Scientist: The surface this nanobody covers on 2,3-diketo-5-methylthio-1-phosphopentane phosphatase spans strands, loops and a helix, mixing hydrophobic and polar groups.

The target is: MRKKIVVSDFDGTITKKDTLSKFLEDYADPRWLDIENDWRDGKFGSQECLTRQFALVPNLNPQMIDEFLDTVEIDKGFIPFANKAKENNVPVVILSDGLDYFINKILDKHNLDYINVITNHAYFNEYGKFIIEFPNDSSKCTNDAGTCKCKVVNNLKKLYETLYYVGDGASDFCVSKHPDVLFAKSGLAQYCKNNAINFIEYKTYDQLIDEVF

The starting binder is: QVQLQESGGGLVQAGGSLRLSCATSTHPLKNYDSAWFRQAPGKEREFVAVLYAIGDRTDYANSVKNRFTISRDNAKNTVYLQMNSLKPEDTAVYYCAAEQPGGILTDPSEVDNWGQGTQVTVSS

Computed backbone of the complex, before any changes:
């Protein structure tokens, strides 16, 4: 039985900024913000939100995404953390409401393509259309939209002695009480303070090395 | 939608071996839980083996434990079921399944993505 697993949010946690929000800001019709506000108001879940927001990107194509991805920065401390985890046979798993198309390309740029990613699926079909799929959709997690982070974390806890979770924002709120050790910054740290949830505050990913290894 | 293609079934004598394959060209199976199920004539579809994406952990039905091995080749994007010491009661149509992690893949009611199946027949 393996002893440790690290589960990490991606946007704002491994990347310096929310990648999909920045992409939509740069490339989508400004109405994507109205959809964002409706999602924040609870009118629909992340699955419908993502689908409608990406429909507002005119002439969406692979080169547009590649050009955008050249501008994406990651927390440089993640690289030595991931290398240390690999050396110690500790799995690092990305758990994200984002899109594998973006996440996998970012990981590939840093030779981190061996890292498992649990997220939504996106691809260009044979007609050049960008398709977003939700393989574990609402039929398996009826109360949440997109990837059900709480369910995934609870299932993984059955397989490992210690589950570490690393997050930064609202998508991580539901999971905040479930990990054995929670690393939080930004909105997640404030949420944990407001709700008396134990956590270790961090700023950069390399700060986690001594806490985990 | 994941499109799974099974192959490798056939007729084999009891005590023999077969290797089943399950492949797709559209989705990287390293990020999916992969499983094999089987259905004997007149019976419900039953769990055989699972390979969890994270940590490459495996689990097996008691009836096949120590005889069957599930594995994955990431370069070929293919999941295998190595079946050794085959018995007549292993005769069934074998189906592969793939689902994103975080669900229950040992319950056939939780599977949305099935292959078409491959027949395995074990003669006495």
């Amino acid at each position: 039985m393996r002893k440790k697993i690290v589960v990490s949010d991606f946007d704002g946690t491994i990347t310096k900024k929310d990648t999909l929000s920045k992409f939509l800001e740069d490339y989508a019709d400004p109405r994507w913000l109205d959809i964002e506000n409706d999602w924040r108001d609870g009118k629909f879940g992340s699955q419908e939100c993502l689908t409608r927001q990406f429909a507002l990107v005119p002439n969406l194509n692979p080169q547009m995404i590649d050009e955008f991805l050249d501008t994406v920065e990651i927390d440089k401390g993640f690289i030595p953390f991931a290398n240390k985890a690999k050396e110690n046979n500790v799995p690092v798993v990305i758990l994200s409401d984002g899109l594998d198309y973006f996440i996998n390309k970012i990981l590939d740029k840093h030779n981190l393509d061996y890292i498992n990613v649990i997220t939504n699926h996106a691809y260009f079909n044979e007609y050049g259309k960008f398709i977003i799929e939700f393989p574990n959709d609402s039929s398996k997690c009826t109360n949440d939209a997109g990837t059900c982070k709480c369910k995934v974390v609870n299932n993984l806890k059955k397989l490992y002695e210690t589950l570490y979770y690393v997050g930064d924002g609202a998508s991580d709120f539901c999971v905040s009480k479930h990990p054995d050790v929670l690393f939080a910054k930004s909105g997640l740290a404030q949420y944990c303070k407001n709700n008396a949830i134990n956590f270790i505050e961090y700023k950069t990913y390399d700060q986690l090395i001594d806490e985990v290894f | 939608q994941v499109q799974l293609q099974e192959s490798g079934g056939g007729l084999v004598q009891a005590g023999g071996s077969l290797r089943l394959s399950c492949a797709t060209s559209t989705h990287p199976l390293k990020n999916y839980d992969s499983a094999w199920f089987r259905q004997a004539p007149g019976k419900e579809r039953e769990f055989v083996a699972v390979l969890y994406a994270i940590g490459d952990r495996t689990d097996y039905a008691n009836s096949v434990k120590n005889r069957f091995t599930i594995s994955r080749d990431n370069a070929k994007n293919t999941v295998y079921l190595q079946m050794n010491s085959l018995k007549p009661e292993d005769t069934a149509v074998y189906y592969c399944a793939a689902e994103q992690p975080g669900g229950i893949l040992t319950d056939p009611s939780e599977v949305d993505n099935w292959g078409q199946g491959t027949q395995v027949t074990v003669s006495s």

Colleague: The structures are modelled, and every verdict on binding is a prediction from scoring them, not a measurement. Numbering is sequential along each chain, with no antibody scheme.

Scientist: The first trial edits the binder with Thr26→Glu/Asn31→Leu/Gly102→Leu. Thr26 grazes target His121, Asn31 hydrogen-bonds to target Asn116 and Val117, and the Gly102 backbone bonds to target Asn155. What happens?

Colleague: Computed binding goes down sharply, and no reliable pose emerges. Leucine cannot make Asn31's side-chain hydrogen bonds, which may contribute.

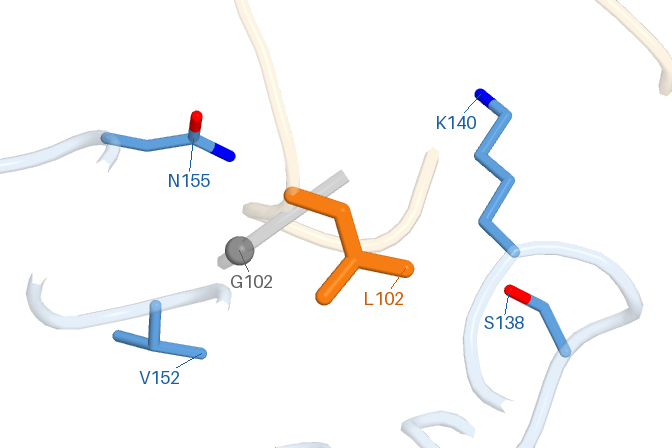
Gly102→Leu is shown near target Val152 and Asn155, with the old residue gray, the new orange and the target blue. The close-ups each come from a single predicted structure, whose polar contacts are dashed; the description keeps to bonds found in a majority of the models.

Scientist: What about Arg57→Ile/Gln100→Arg? Arg57 rests against target Arg2, while Gln100 bonds to the target's Thr119 backbone and touches its Pro135 and Asn136.

Colleague: This is superior by the score and becomes the parent sequence. The pose shifts, losing some CDR1 contacts. Ile57 meets target Leu159 and Tyr160, while Arg100 keeps only Pro135. Replacing a positive charge near target Arg2 with hydrophobic packing plausibly helps.

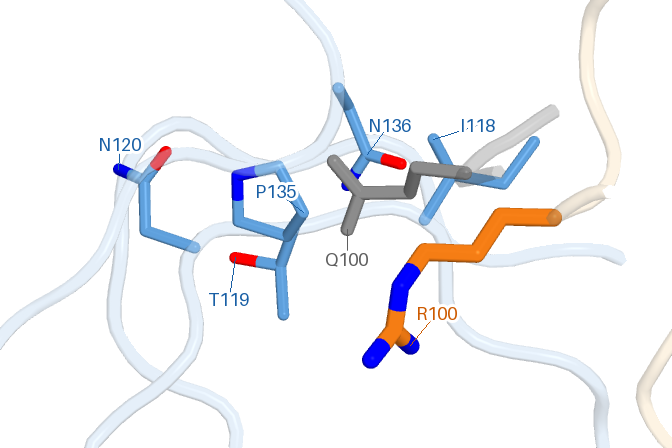
Gln100→Arg is shown with target Thr119, Pro135 and Asn136.

Scientist: Next is Ile54→Val/Gly103→Lys. Ile54 sits against target Pro91, Val93 and Asn116, and Gly103 skims target Asn155.

Colleague: It is far inferior by the score. With no dependable pose, contacts cannot explain why.

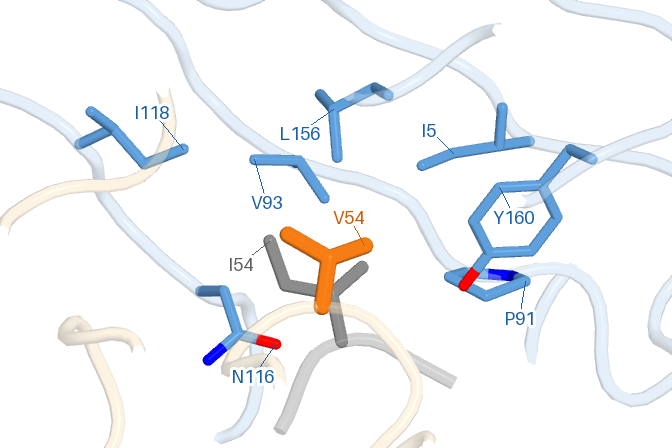
Ile54→Val is shown among target Pro91, Val93 and Leu156.

Scientist: And Gly103→Asp/Ile104→Leu? Gly103 has that faint contact, and Ile104 lies along target helix residues Asn155, Lys158 and Leu159.

Colleague: Computed binding goes down. Asp103 forms a salt bridge with target Lys151 and Leu104 keeps the same partners, so the contacts leave the decline unexplained.

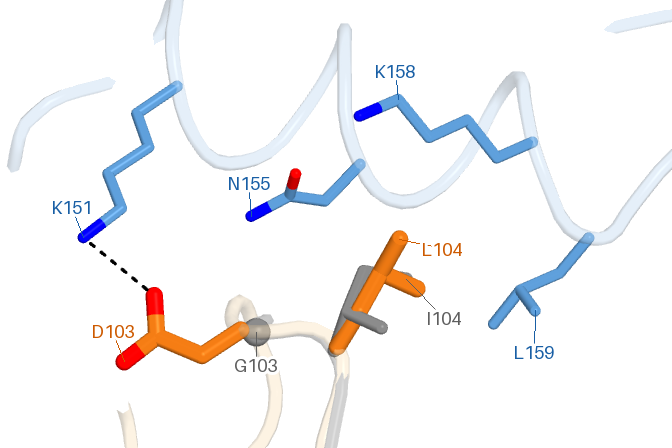
Gly103→Asp/Ile104→Leu is shown beside target Lys151, Asn155, Lys158 and Leu159.

Scientist: How does Ile54→Val/Arg100→Gln/Gly103→Lys fare? Ile54 covers the patch around target Val93, Arg100 touches target Pro135, and Gly103 brushes target Asn155.

Colleague: Computed binding goes up, giving a new parent sequence. Val54 nestles among target Ile5, Pro91, Val93 and Leu156. Gln100 hydrogen-bonds to the target's Thr119 backbone, Asn136 and Thr147. Lys103 makes little contact, and Ile104 loses its helix packing. Only Gln100 separates this from the earlier Ile54→Val/Gly103→Lys trial, so it accounts for that difference, probably through its amide's bonds.

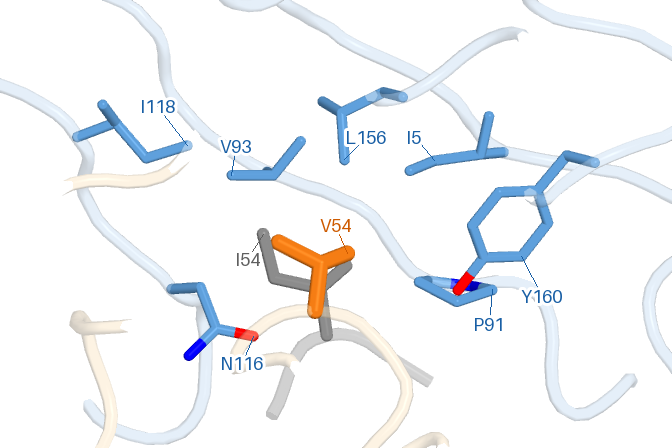
Ile54→Val is shown with target Ile5, Pro91, Val93 and Leu156.

Scientist: Now Gly102→Glu/Lys103→Phe/Ile104→Asp, in CDR3. Gly102 bonds to target Asn155, which the other two only graze.

Colleague: That is inferior by the score. Glu102 adds bonds to target Asn136 and Cys148, Phe103 touches Asn136, and Asp104 has no stable partner. Binder Gln100 loses its bond to target Thr147, so the additions may disturb the loop's fit.

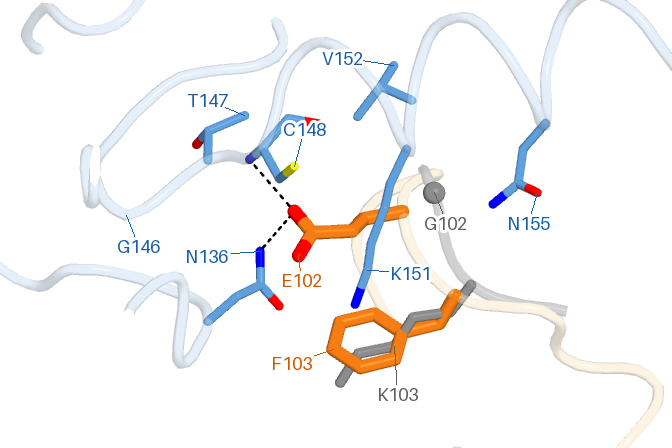
Gly102→Glu/Lys103→Phe is shown near target Asn136, Cys148 and Lys151.

Scientist: What of Asn31→Gly/Tyr52→Leu/Val54→Trp? Asn31 bonds to target Asn116 and Val117, Tyr52 leans on target Leu159, and Val54 occupies the hydrophobic patch.

Colleague: Computed binding goes down steeply, without a trustworthy pose. Tryptophan may overfill the patch and glycine removes an amide, but neither effect is isolated.

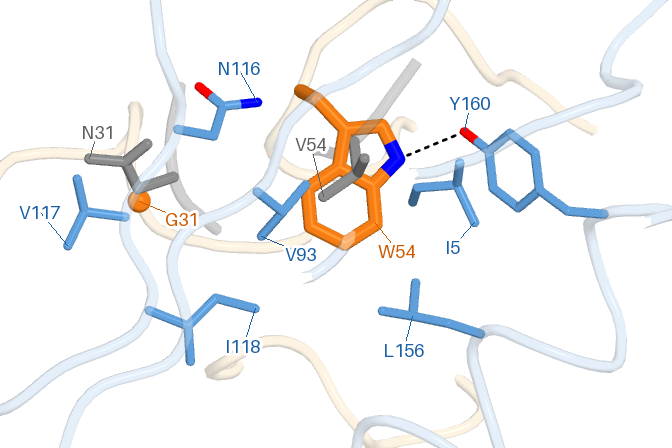
Asn31→Gly/Val54→Trp is shown with target Val93, Asn116 and Val117.

Scientist: Consider Gly55→Trp/Ile104→Gln. Gly55 lightly touches target Pro91 and Tyr160, and Ile104 hardly reaches the helix.

Colleague: By the score, it is much inferior. Trp55 lies against target Asn89, Val90 and Pro91, while Gln104 finds no lasting contact. Binder Lys30, Asn31 and Tyr52 lose contacts, suggesting that the large ring displaces the binder.

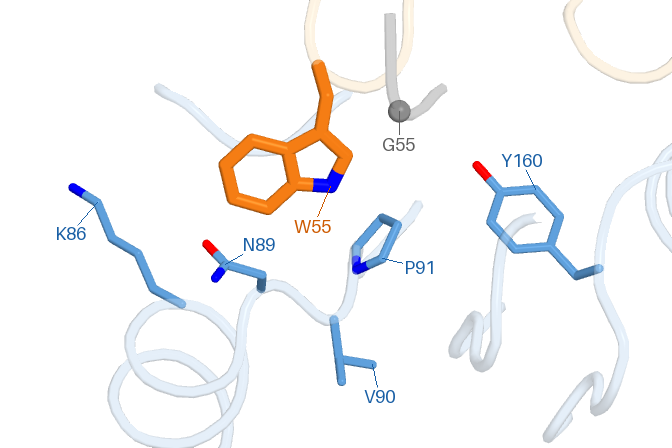
Gly55→Trp is shown beside target Asn89, Val90 and Pro91.

Scientist: And Tyr52→Trp/Val54→Tyr/Ile57→Gln, in CDR2? Tyr52 touches target Leu159, Val54 the hydrophobic patch, and Ile57 target Arg2, Leu159 and Tyr160.

Colleague: Computed binding goes far down, and the placement is uncertain. Larger rings may crowd this surface, while glutamine may suit it less than isoleucine.

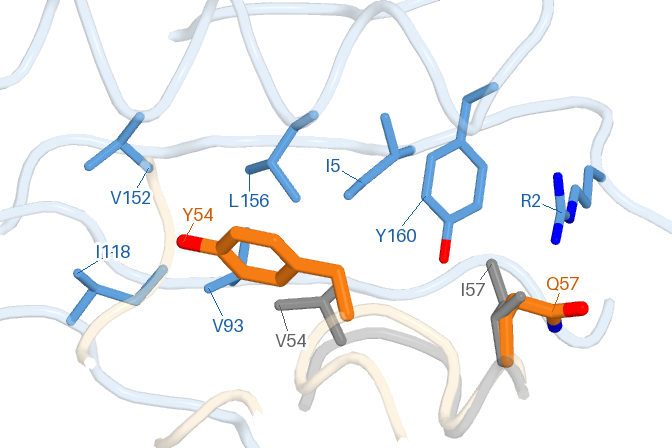
Val54→Tyr/Ile57→Gln is overlaid on the parent sequence's pose near target Arg2, Val93 and Tyr160.

Scientist: Then Val54→Thr/Gly102→Arg/Ile104→Leu. Val54 contacts the same patch, Gly102 bonds to target Asn155, and Ile104 skims the helix.

Colleague: This is greatly inferior by the score, with no credible pose. Burying threonine's hydroxyl could be costly, as could fitting arginine where glycine sits.

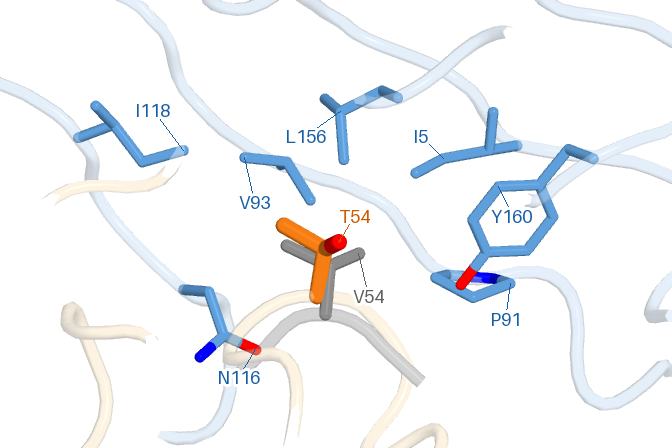
Val54→Thr is shown among target Ile5, Val93 and Leu156.

Scientist: What does Tyr52→Ile/Lys103→Gly do? Tyr52 rests on target Leu159, and Lys103 grazes target Asn136 and Asn155.

Colleague: Computed binding goes down markedly. Ile52 still reaches Leu159 and Gly103 stays peripheral, but binder Lys30 loses its bond to target Ile115, and Val54 leaves target Pro91. The tyrosine ring may help seat the binder.

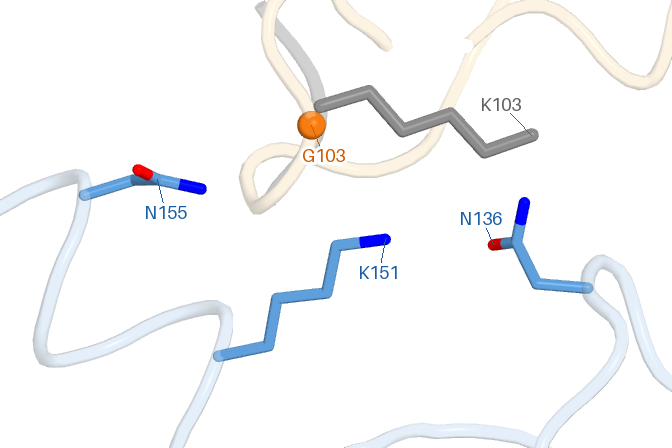
Lys103→Gly is shown near target Asn136, Lys151 and Asn155.

Scientist: How about Pro28→Asn/Ile104→Asp? Pro28 has no consistent target contact, and Ile104 brushes target Asn155 and Lys158.

Colleague: Superior by the score, this becomes the parent sequence. Asn28 has no steady partner and Asp104 only grazes Asn155, but the binder's Gly55 backbone gains a bond to target Arg2. The benefit may be indirect, since the edited residues' contacts do not explain it.

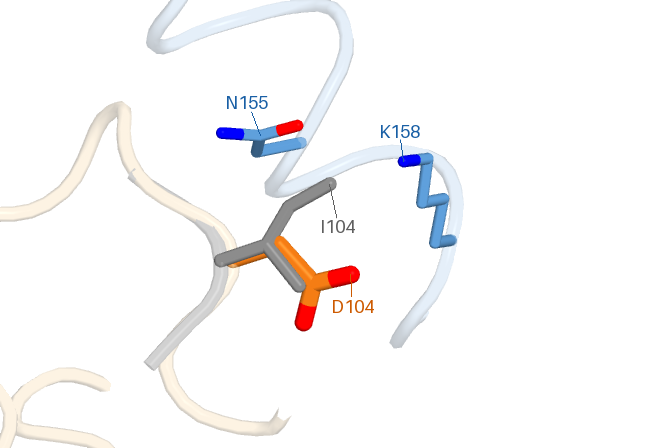
Ile104→Asp is shown beside target Asn155 and Lys158.

Scientist: Next, Gly55→Glu/Ile57→Lys. Gly55 has that backbone bond, and Ile57 contacts target Arg2, Leu159 and Tyr160.

Colleague: Computed binding goes down heavily. Glu55 bonds to Tyr160, but Lys57 puts positive charge beside Arg2, and binder Val54 loses several contacts. Repulsion and lost hydrophobic packing are likely causes.

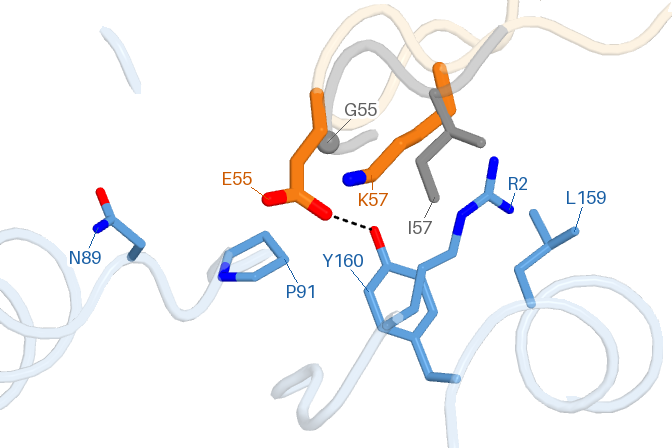
Gly55→Glu/Ile57→Lys is shown with target Arg2, Leu159 and Tyr160.

Scientist: And Val54→Ile/Gly55→Glu? Val54 fills the patch with its backbone bonded to target Tyr160, while Gly55 bonds to target Arg2.

Colleague: The pair is inferior by the score. Glu55 makes a salt bridge with Arg2 and bonds to Tyr160. Ile54 keeps the packing but loses the backbone bond, which may outweigh those gains.

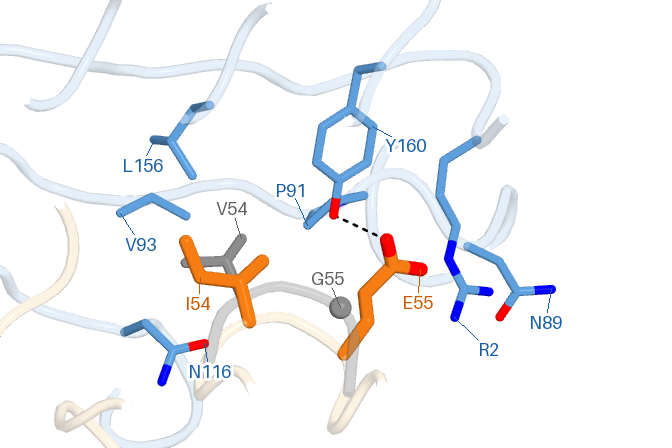
Val54→Ile/Gly55→Glu is shown near target Arg2, Pro91 and Tyr160.

Scientist: What follows from His27→Thr/Asn31→Val/Gly102→Thr? His27 lies against target His121, Asn31 bonds to target Asn116 and Val117, and Gly102 to target Asn155.

Colleague: Computed binding goes down a long way. Thr27 loses contact, Val31 merely grazes Val117, and Thr102 touches target Asn136 instead. Lost CDR1 anchoring probably contributes.

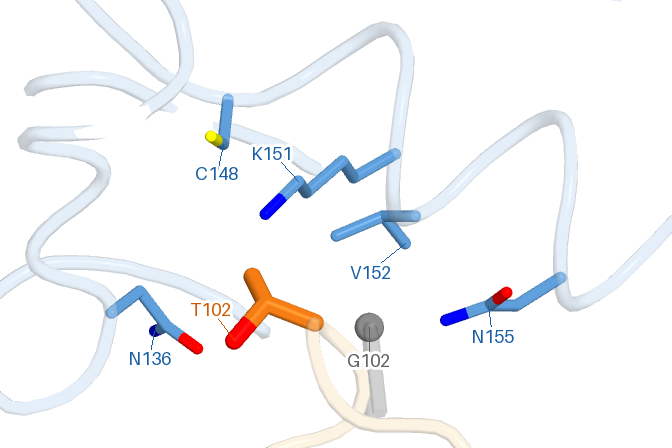
Gly102→Thr is shown with target Asn136, Lys151 and Asn155.

Scientist: And Tyr52→Ile/Gln100→Tyr? Tyr52 touches target Leu159, while Gln100 bonds to target Thr119 and Asn136.

Colleague: It comes out far inferior by the score. Ile52 retains Leu159, and Tyr100 keeps the Thr119 bond but loses the one to Asn136. Both trials containing Ile52 separate binder Val54 from target Pro91, so Tyr100 may not be solely responsible.

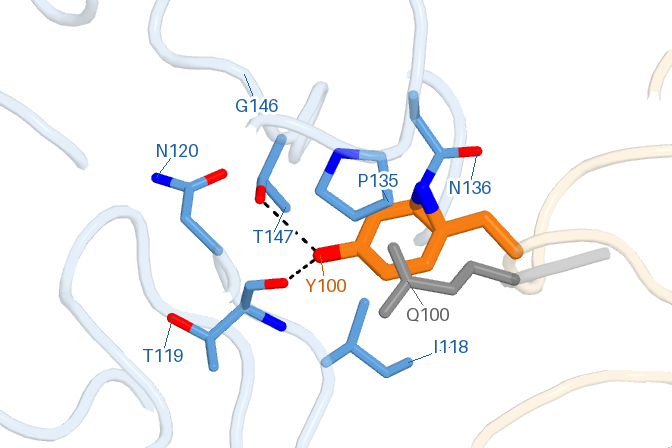
Gln100→Tyr is shown among target Ile118, Thr119, Pro135 and Asn136.

Scientist: Which design is best overall?

Colleague: The one carrying Pro28→Asn/Ile54→Val/Arg57→Ile/Gly103→Lys/Ile104→Asp. It is far superior to the start by the score, with a confidently predicted interface.

Its sequence is: QVQLQESGGGLVQAGGSLRLSCATSTHNLKNYDSAWFRQAPGKEREFVAVLYAVGDITDYANSVKNRFTISRDNAKNTVYLQMNSLKPEDTAVYYCAAEQPGKDLTDPSEVDNWGQGTQVTVSS

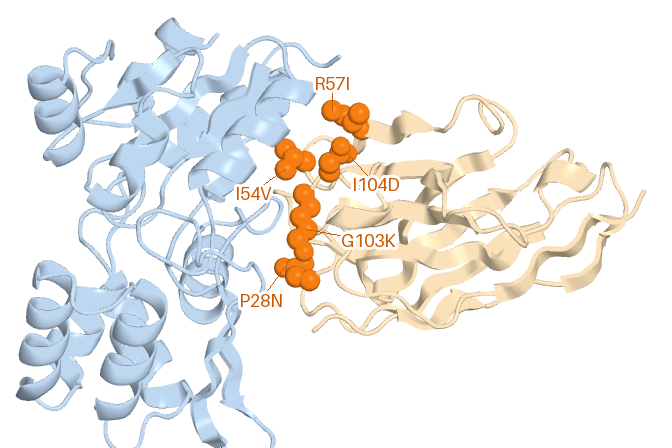
The whole complex shows the target in pale blue and the binder in pale orange, with side chains changed from the start as orange spheres.

Scientist: So what does this target want from a binder?

Colleague: The predictions favor compact hydrophobic packing from CDR2: Val54 in the patch around target Val93 and Leu156, Tyr52's ring on target Leu159, and Ile57 against target Leu159 and Tyr160. They also favor polar anchors: Lys30 and Asn31 bonding around target Asn116, and Gln100's amide reaching target Thr119 and Asn136. Glycine suits binder positions 55 and 102, where the backbone makes the bonds.

They disfavor bulky rings at binder positions 54 and 55, positive charge at 57 or 100, and removing the amide at 31. Added salt bridges do not guarantee better computed binding. Because the edits come in groups, most of these preferences are inferences, with glutamine over arginine at 100 the most directly supported.